Side-chain changes in a nanobody designed against a molybdopterin synthase subunit

The target is the sulfur carrier subunit of molybdopterin synthase from core chlorophytes, or possibly one domain of it, with the sequence: MVDVTVLFFARSRELSGTSEARISLQPGSTTKTLMQQLLSQYPQLEELQGNFVFSLNQEYLGVDEEQQLKSGDEVAVIPPISGG

The starting binder is a nanobody (VHH) of 119 residues: QVQLVESGGGLVQPGGSLRLSCAASGSISRLDAMGWYRQAPGEQRESVASMDFFGNTKYADSVKGRFTISRDNAKNTVALQMNSLKPEDTAVYYCHALRYGRDPDYHYWGQGTQVTVSS

Folding the sequences together gives this model.
Amino acid sequence: MVDVTVLFFARSRELSGTSEARISLQPGSTTKTLMQQLLSQYPQLEELQGNFVFSLNQEYLGVDEEQQLKSGDEVAVIPPISGG
Amino acid sequence: QVQLVESGGGLVQPGGSLRLSCAASGSISRLDAMGWYRQAPGEQRESVASMDFFGNTKYADSVKGRFTISRDNAKNTVALQMNSLKPEDTAVYYCHALRYGRDPDYHYWGQGTQVTVSS
């Protein structure tokens, strides 16, 4: 299993109801796999779908960029400032 | 640590233009937004314009259509083009940067630059 920490900021914190979650994934899982898992576990995040990005270990991922995850990775959910 | 350095303030006649610039220096890995606040004497500091890493902008109603914010993410710079200036735009303008944190967020401020629009 791959264990990652997910941080929720701003609107994503409000929608998820938490500042942080620990997520376990199958070996070989990517940031795309994590996105699907988060939307399943925190369906309110769908409000932001297509409008938030990940920061992996404090570095922004580009639009549609996919990276393989490893245990101990930290992923932040970064929504846009305009929210609306 | 992040330091913000502003430039471009000054004295201008009503209807004139100024361009403010700000560069972030120091060791920075992520700035989630950069922008400008202003404060006139006796007033509270207010947001003027901001831009996130992705180019989304937010403007105070009082400056929409007159001010344009731009950002160069590679250089960690932000600029504010101020057109059609009015006396009520007179204020100290502060560069601002935001990085989301685990409560609280990190806020970085410049020293401020004076903009004076003479009547």

The site combines strand residues of the target (T5, L7, F9, E20, V53, S55, E74, A76 and I78) with loop residues (N51, F52, Q58, Y60 and P79 to S82). It is largely nonpolar, with some hydrogen-bonding and acidic groups. Both chains are numbered sequentially, so binder positions follow no antibody scheme. All structures and effects on binding are computational judgments about a predicted interface, and none is measured.

All three binding loops of the starting design take part. In CDR1, R30 rests against target Y60, to which D32 and the backbone of L31 form hydrogen bonds. In CDR2, D52 lies against target I81 and bonds to its backbone, F53 touches target Y60, and F54 covers target V53 and Y60. In CDR3, Y100 sits on target F9, A10 and I78, while R102 lies along target L7 and forms a salt bridge with target E74. Each variant is made from the best design so far, called the incumbent.

Grafting F53I onto the starting design improves its predicted grip on the target. This CDR2 residue lies against target Y60 both before and after the change, and the gains appear elsewhere. Binder R30 acquires a hydrogen bond to target Q58, and binder F54 reaches target F52 and P79. The smaller, branched isoleucine may let its neighbours settle more closely while preserving a nonpolar contact with the tyrosine. This variant becomes the incumbent.

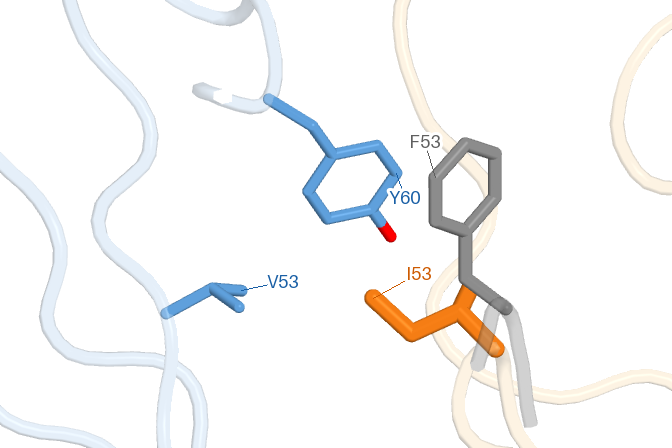
The F53I change beside target V53 and Y60, with the old side chain in gray, the new one in orange and the target residues in blue. Dashes in these pictures mark polar contacts in a single prediction; the text counts only contacts that most of the models share.

I would call S29Y neutral for predicted binding. The serine, in CDR1, forms a hydrogen bond to the backbone of target Q58, whereas the tyrosine finds no lasting partner. The bond therefore seems to be worth little, and the ring adds no useful surface. The incumbent is retained.

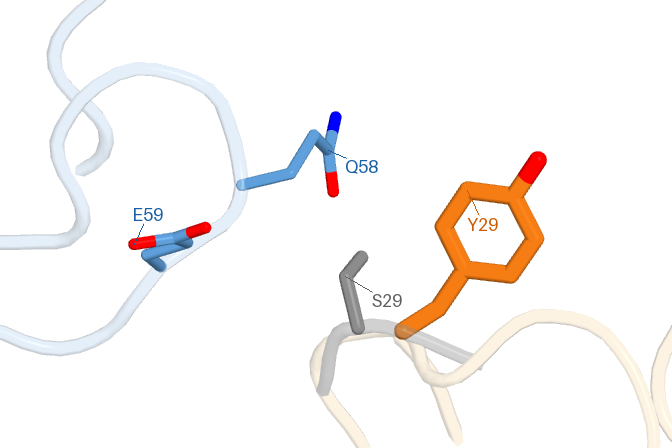
The S29Y change, shown with target Q58 and E59.

The R30H variant is expected to bind more weakly than the incumbent. Arginine at this CDR1 position hydrogen-bonds to target Q58 and leans on target Y60. With histidine the binder cannot be placed reliably, so its new contacts are unknown. A shorter, mostly uncharged ring plausibly cannot serve both partners as the long arginine does, and R30 stays.

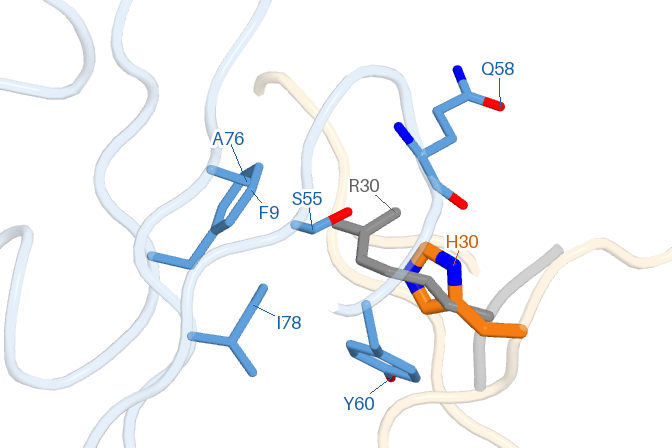
The R30H change among target F9, S55, Q58, Y60, A76 and I78.

Relative to the incumbent, T57L seems to leave modelled complex formation unaffected. The CDR2 threonine only grazes G83 and G84 at the target's C-terminus, and leucine makes no persistent contact. A glycine tail is usually mobile and offers little surface for a hydrophobic side chain, which may explain the indifference. The change is not kept.

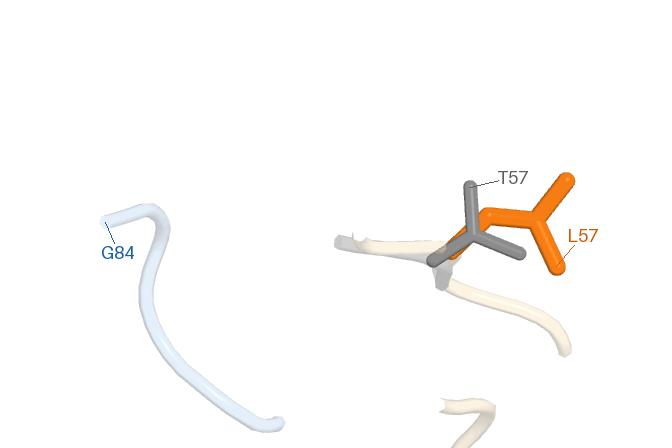
The T57L change near target G84.

With S29A, the binder is predicted to hold the target just as firmly. Alanine loses the serine's hydrogen bond to the backbone of target Q58 and establishes nothing in its place. Since a small and a large replacement both give up this bond without evident cost, it appears dispensable. The incumbent keeps its serine.

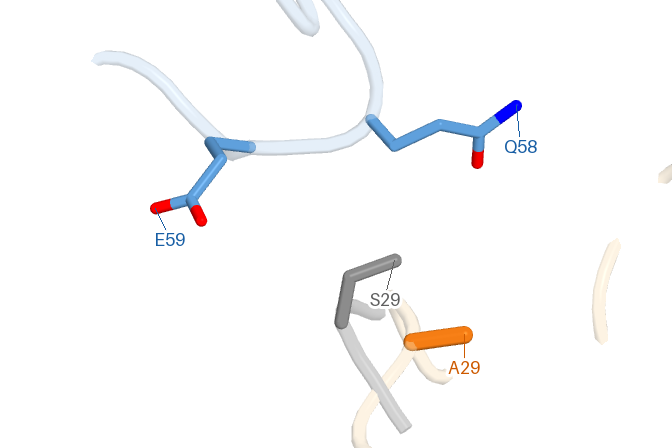
The S29A change, shown with target Q58 and E59.

Introducing G101L into the incumbent loosens its computed grip. The CDR3 glycine makes a hydrogen bond through its backbone to target R13, while the leucine variant has no dependable bound arrangement. Leucine may be too bulky for this point in the loop, or may alter the loop's shape, but no contacts are available to decide the matter. The change is dropped.

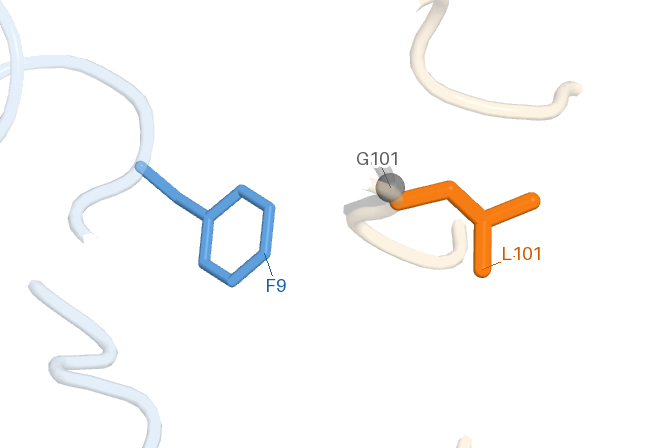
The G101L change next to target F9.

I would judge T57M to make no difference to predicted binding. The threonine's glancing contact with target G83 and G84 disappears, and methionine, although long and flexible, settles on nothing. As with leucine, extra nonpolar surface seems to go unused at this edge of the interface, and T57 remains.

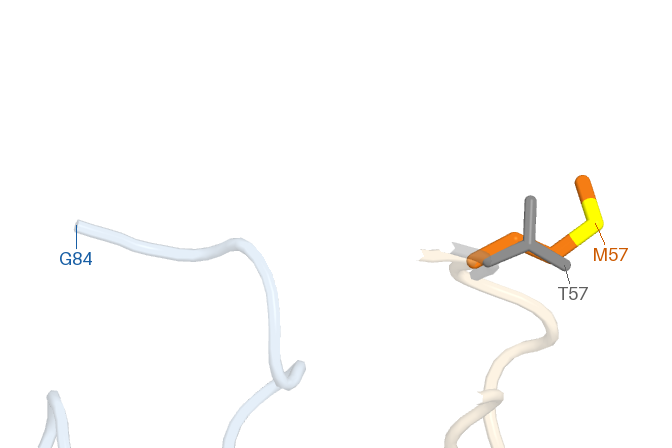
The T57M change near target G84.

The Y100T variant is expected to show far weaker binding than the incumbent. Tyrosine here extends from CDR3 over target F9, A10 and I78, and with threonine the binder's position becomes uncertain. The likely reason is that a short, partly polar side chain cannot cover this hydrophobic patch. The variant is set aside.

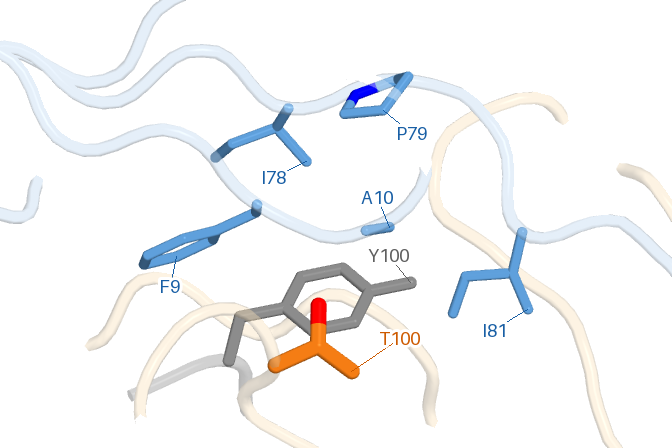
The Y100T change with target F9, A10, I78, P79 and I81.

Compared with the incumbent, G101A appears to favor complex formation in the prediction. The backbone hydrogen bond to target R13 is lost, and the alanine only brushes target F9, so the contacts alone hardly explain the gain. Alanine restricts backbone freedom more than glycine does, and it may steady CDR3 while fitting where leucine would not. G101A joins F53I in the incumbent.

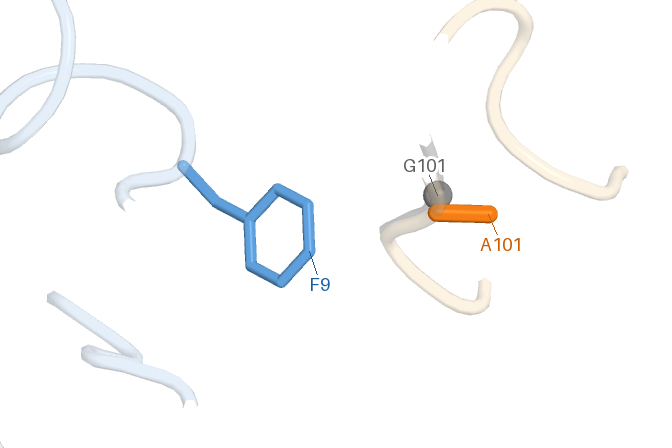
The G101A change next to target F9.

With R30E, the binder is predicted to hold the target much less firmly. In the current incumbent, the arginine hydrogen-bonds to target S55 and Q58 and lies against target Q58 and Y60. The glutamate variant yields no trustworthy placement. Glutamate is shorter, opposite in charge and unable to donate hydrogen bonds from its ionized side chain, and any of these differences could contribute. Arginine is retained.

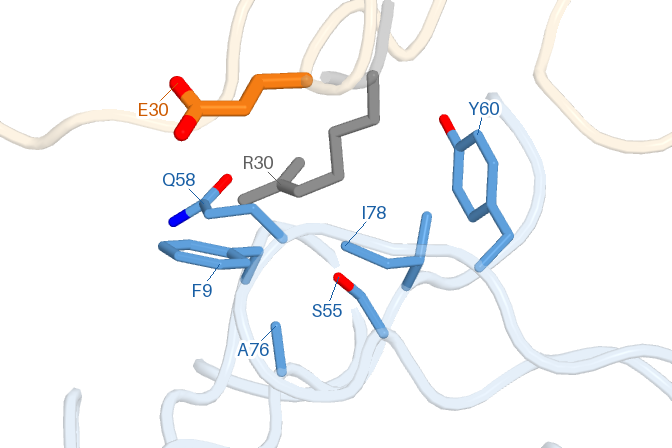
The R30E variant laid onto the earlier design's pose, with target F9, S55, Q58, Y60, A76 and I78.

Adding S29D to the incumbent leaves its modelled grip essentially unchanged. The serine now rests against target Q58, which the aspartate only skims. A negative charge is thus tolerated directly beside binder position 30, presumably because position 29 is peripheral. The change is not carried forward.

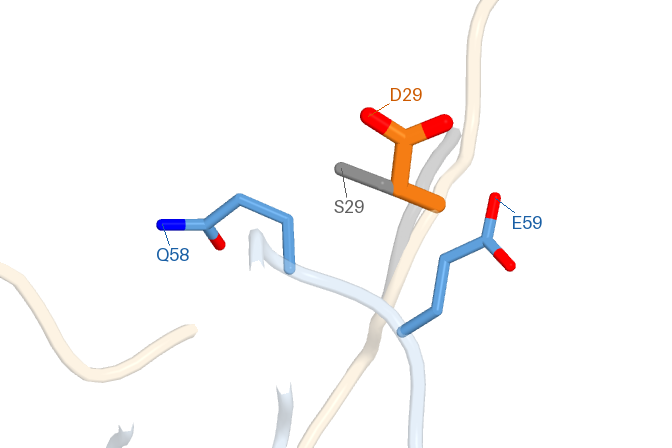
The S29D change, shown with target Q58 and E59.

I would call Y100M a winner for predicted binding. Methionine keeps the tyrosine's contacts with target F9 and I78, and exchanges target A10 for I81. Elsewhere, binder R30 gains a backbone-to-backbone hydrogen bond with target Q58, while binder K58 loses contact with target I81. Taken with the threonine result, this suggests that the position needs nonpolar reach but no aromatic ring, and that a flexible chain follows the patch better. Y100M enters the incumbent alongside F53I and G101A.

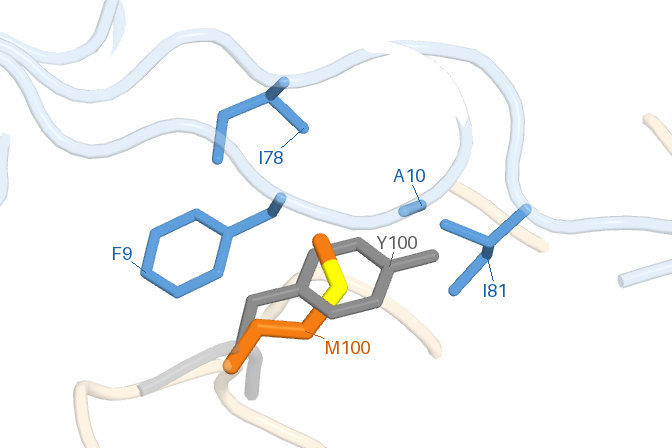
The Y100M change with target F9, A10, I78 and I81.

The R102W variant is expected to bind far more weakly than the incumbent. This CDR3 arginine lies along target L7 and now forms salt bridges with target E20 and E74. No reliable complex emerges with tryptophan. Its ring could in principle cover a leucine but cannot balance the carboxylates, so lost charge pairing is a likely cause, perhaps compounded by bulk. R102 stays.

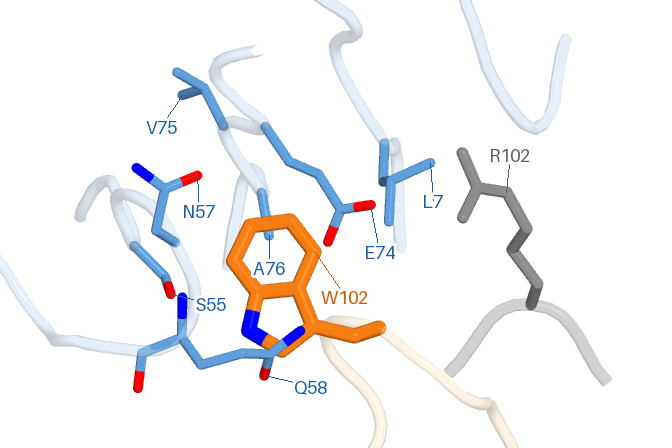
The R102W variant laid onto the earlier design's pose, with target residues including L7, S55, Q58, E74 and A76.

Relative to the incumbent, D52T seems to disfavor modelled complex formation strongly. The CDR2 aspartate sits against target I81 and hydrogen-bonds to its backbone, whereas the threonine variant cannot be positioned with confidence. A bond to the main chain demands a particular distance and angle, which the shorter, branched threonine probably fails to reproduce despite being polar. The aspartate is kept.

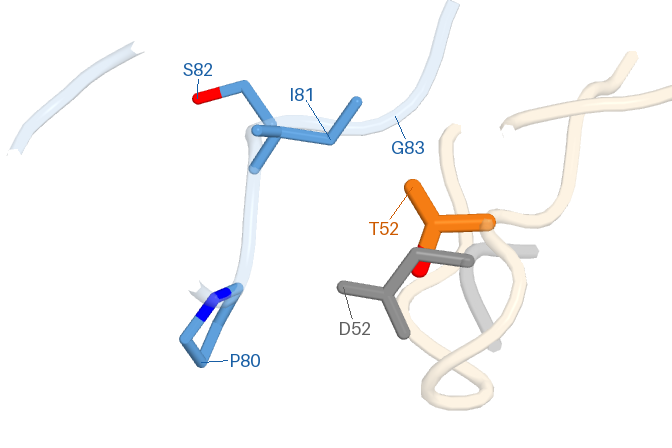
The D52T change beside target P80, I81, S82 and G83.

With F54L, the binder is computed to hold the target about as firmly as before. The CDR2 phenylalanine spans target F52, V53, I78, P79 and P80, of which leucine retains F52, P79 and P80. Meanwhile, binder A33 comes against target I81, and binder D52 gains both packing and a hydrogen bond to the backbone at target S82. These additions may offset the smaller footprint. Without a clear advantage for leucine, binder F54 remains.

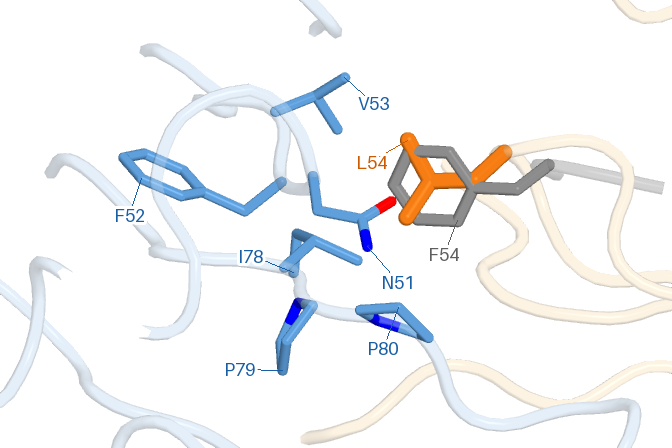
The F54L change among target N51, F52, V53, I78, P79 and P80.

Grafting L31E onto the incumbent greatly loosens its predicted grip. The CDR1 leucine bonds to target Y60 through its backbone, and the glutamate variant has no well-defined binding mode. That contact does not explain the loss, because glutamate has the same backbone groups. The leucine side chain may instead support the conformation of CDR1, a role for which a charged residue is poorly suited. The change is discarded.

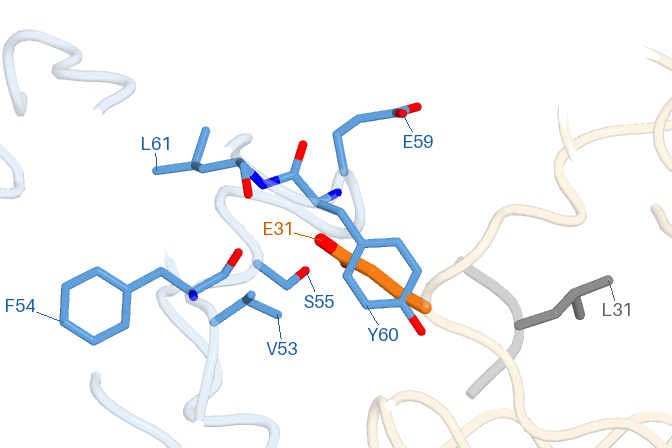
The L31E variant laid onto the earlier design's pose, with the target's V53, F54, S55, E59, Y60 and L61.

I would rate R30M a heavy loss for predicted binding. The arginine hydrogen-bonds to target Q58 through both backbone and side chain, and lies against target Q58, Y60 and I78. Methionine still occupies the area, touching target S55, Q58, E59 and Y60, but the hydrogen bonds and the contact with target I78 are gone. Length and packing therefore seem insufficient without the guanidinium group, in keeping with the histidine and glutamate results. The incumbent stands.

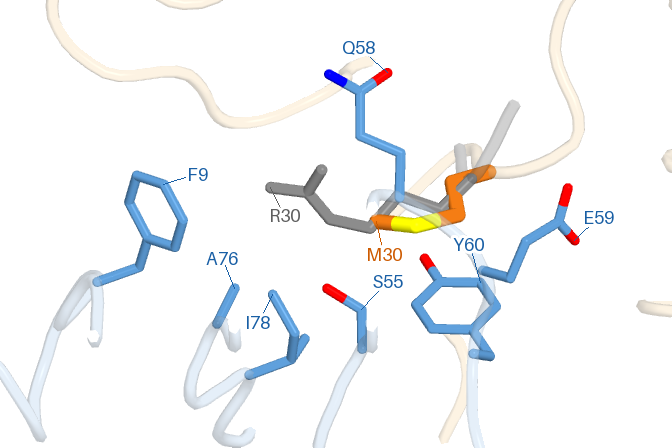
The R30M change among target F9, S55, Q58, E59, Y60, A76 and I78.

The best design overall carries F53I+Y100M+G101A. It is predicted to bind far better than the starting design, although confidence in its modelled interface is only moderate. Its sequence is: QVQLVESGGGLVQPGGSLRLSCAASGSISRLDAMGWYRQAPGEQRESVASMDIFGNTKYADSVKGRFTISRDNAKNTVALQMNSLKPEDTAVYYCHALRMARDPDYHYWGQGTQVTVSS

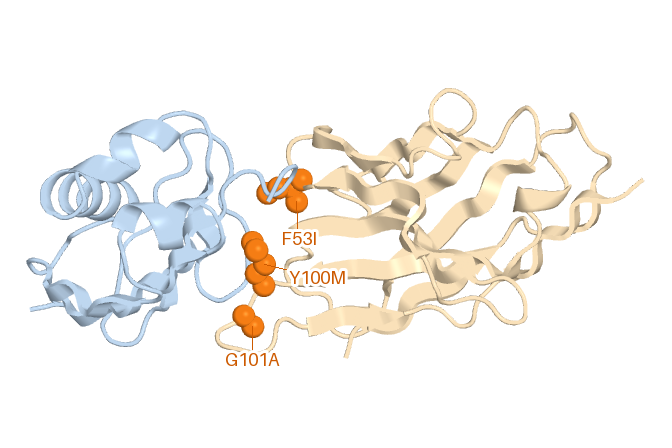
The whole final complex, with the target in pale blue, the binder in pale orange and the side chains that differ from the start as orange spheres.

The predictions favor a binder that covers this target's nonpolar surface and anchors itself with specific polar contacts. The anchors are binder R30 at target Q58 and Y60, binder D52 at the backbone of target I81, and binder R102 at target E20 and E74. Binder L31 and D32 add hydrogen bonds to target Y60, although D32 is untested. For nonpolar coverage, the predictions prefer isoleucine at binder position 53 against target Y60, and methionine at 100 across target F9, I78 and I81. Either phenylalanine or leucine serves at 54, over target F52, P79 and P80, and a small alanine is preferred at 101.

The same predictions disfavor histidine, glutamate or methionine at binder position 30, glutamate at 31, threonine at 52 or 100, leucine at 101 and tryptophan at 102, while the changes tried at 29 and 57 matter little. On balance, they favor preserving the charged anchors and adjusting the size and shape of the nonpolar side chains beside them.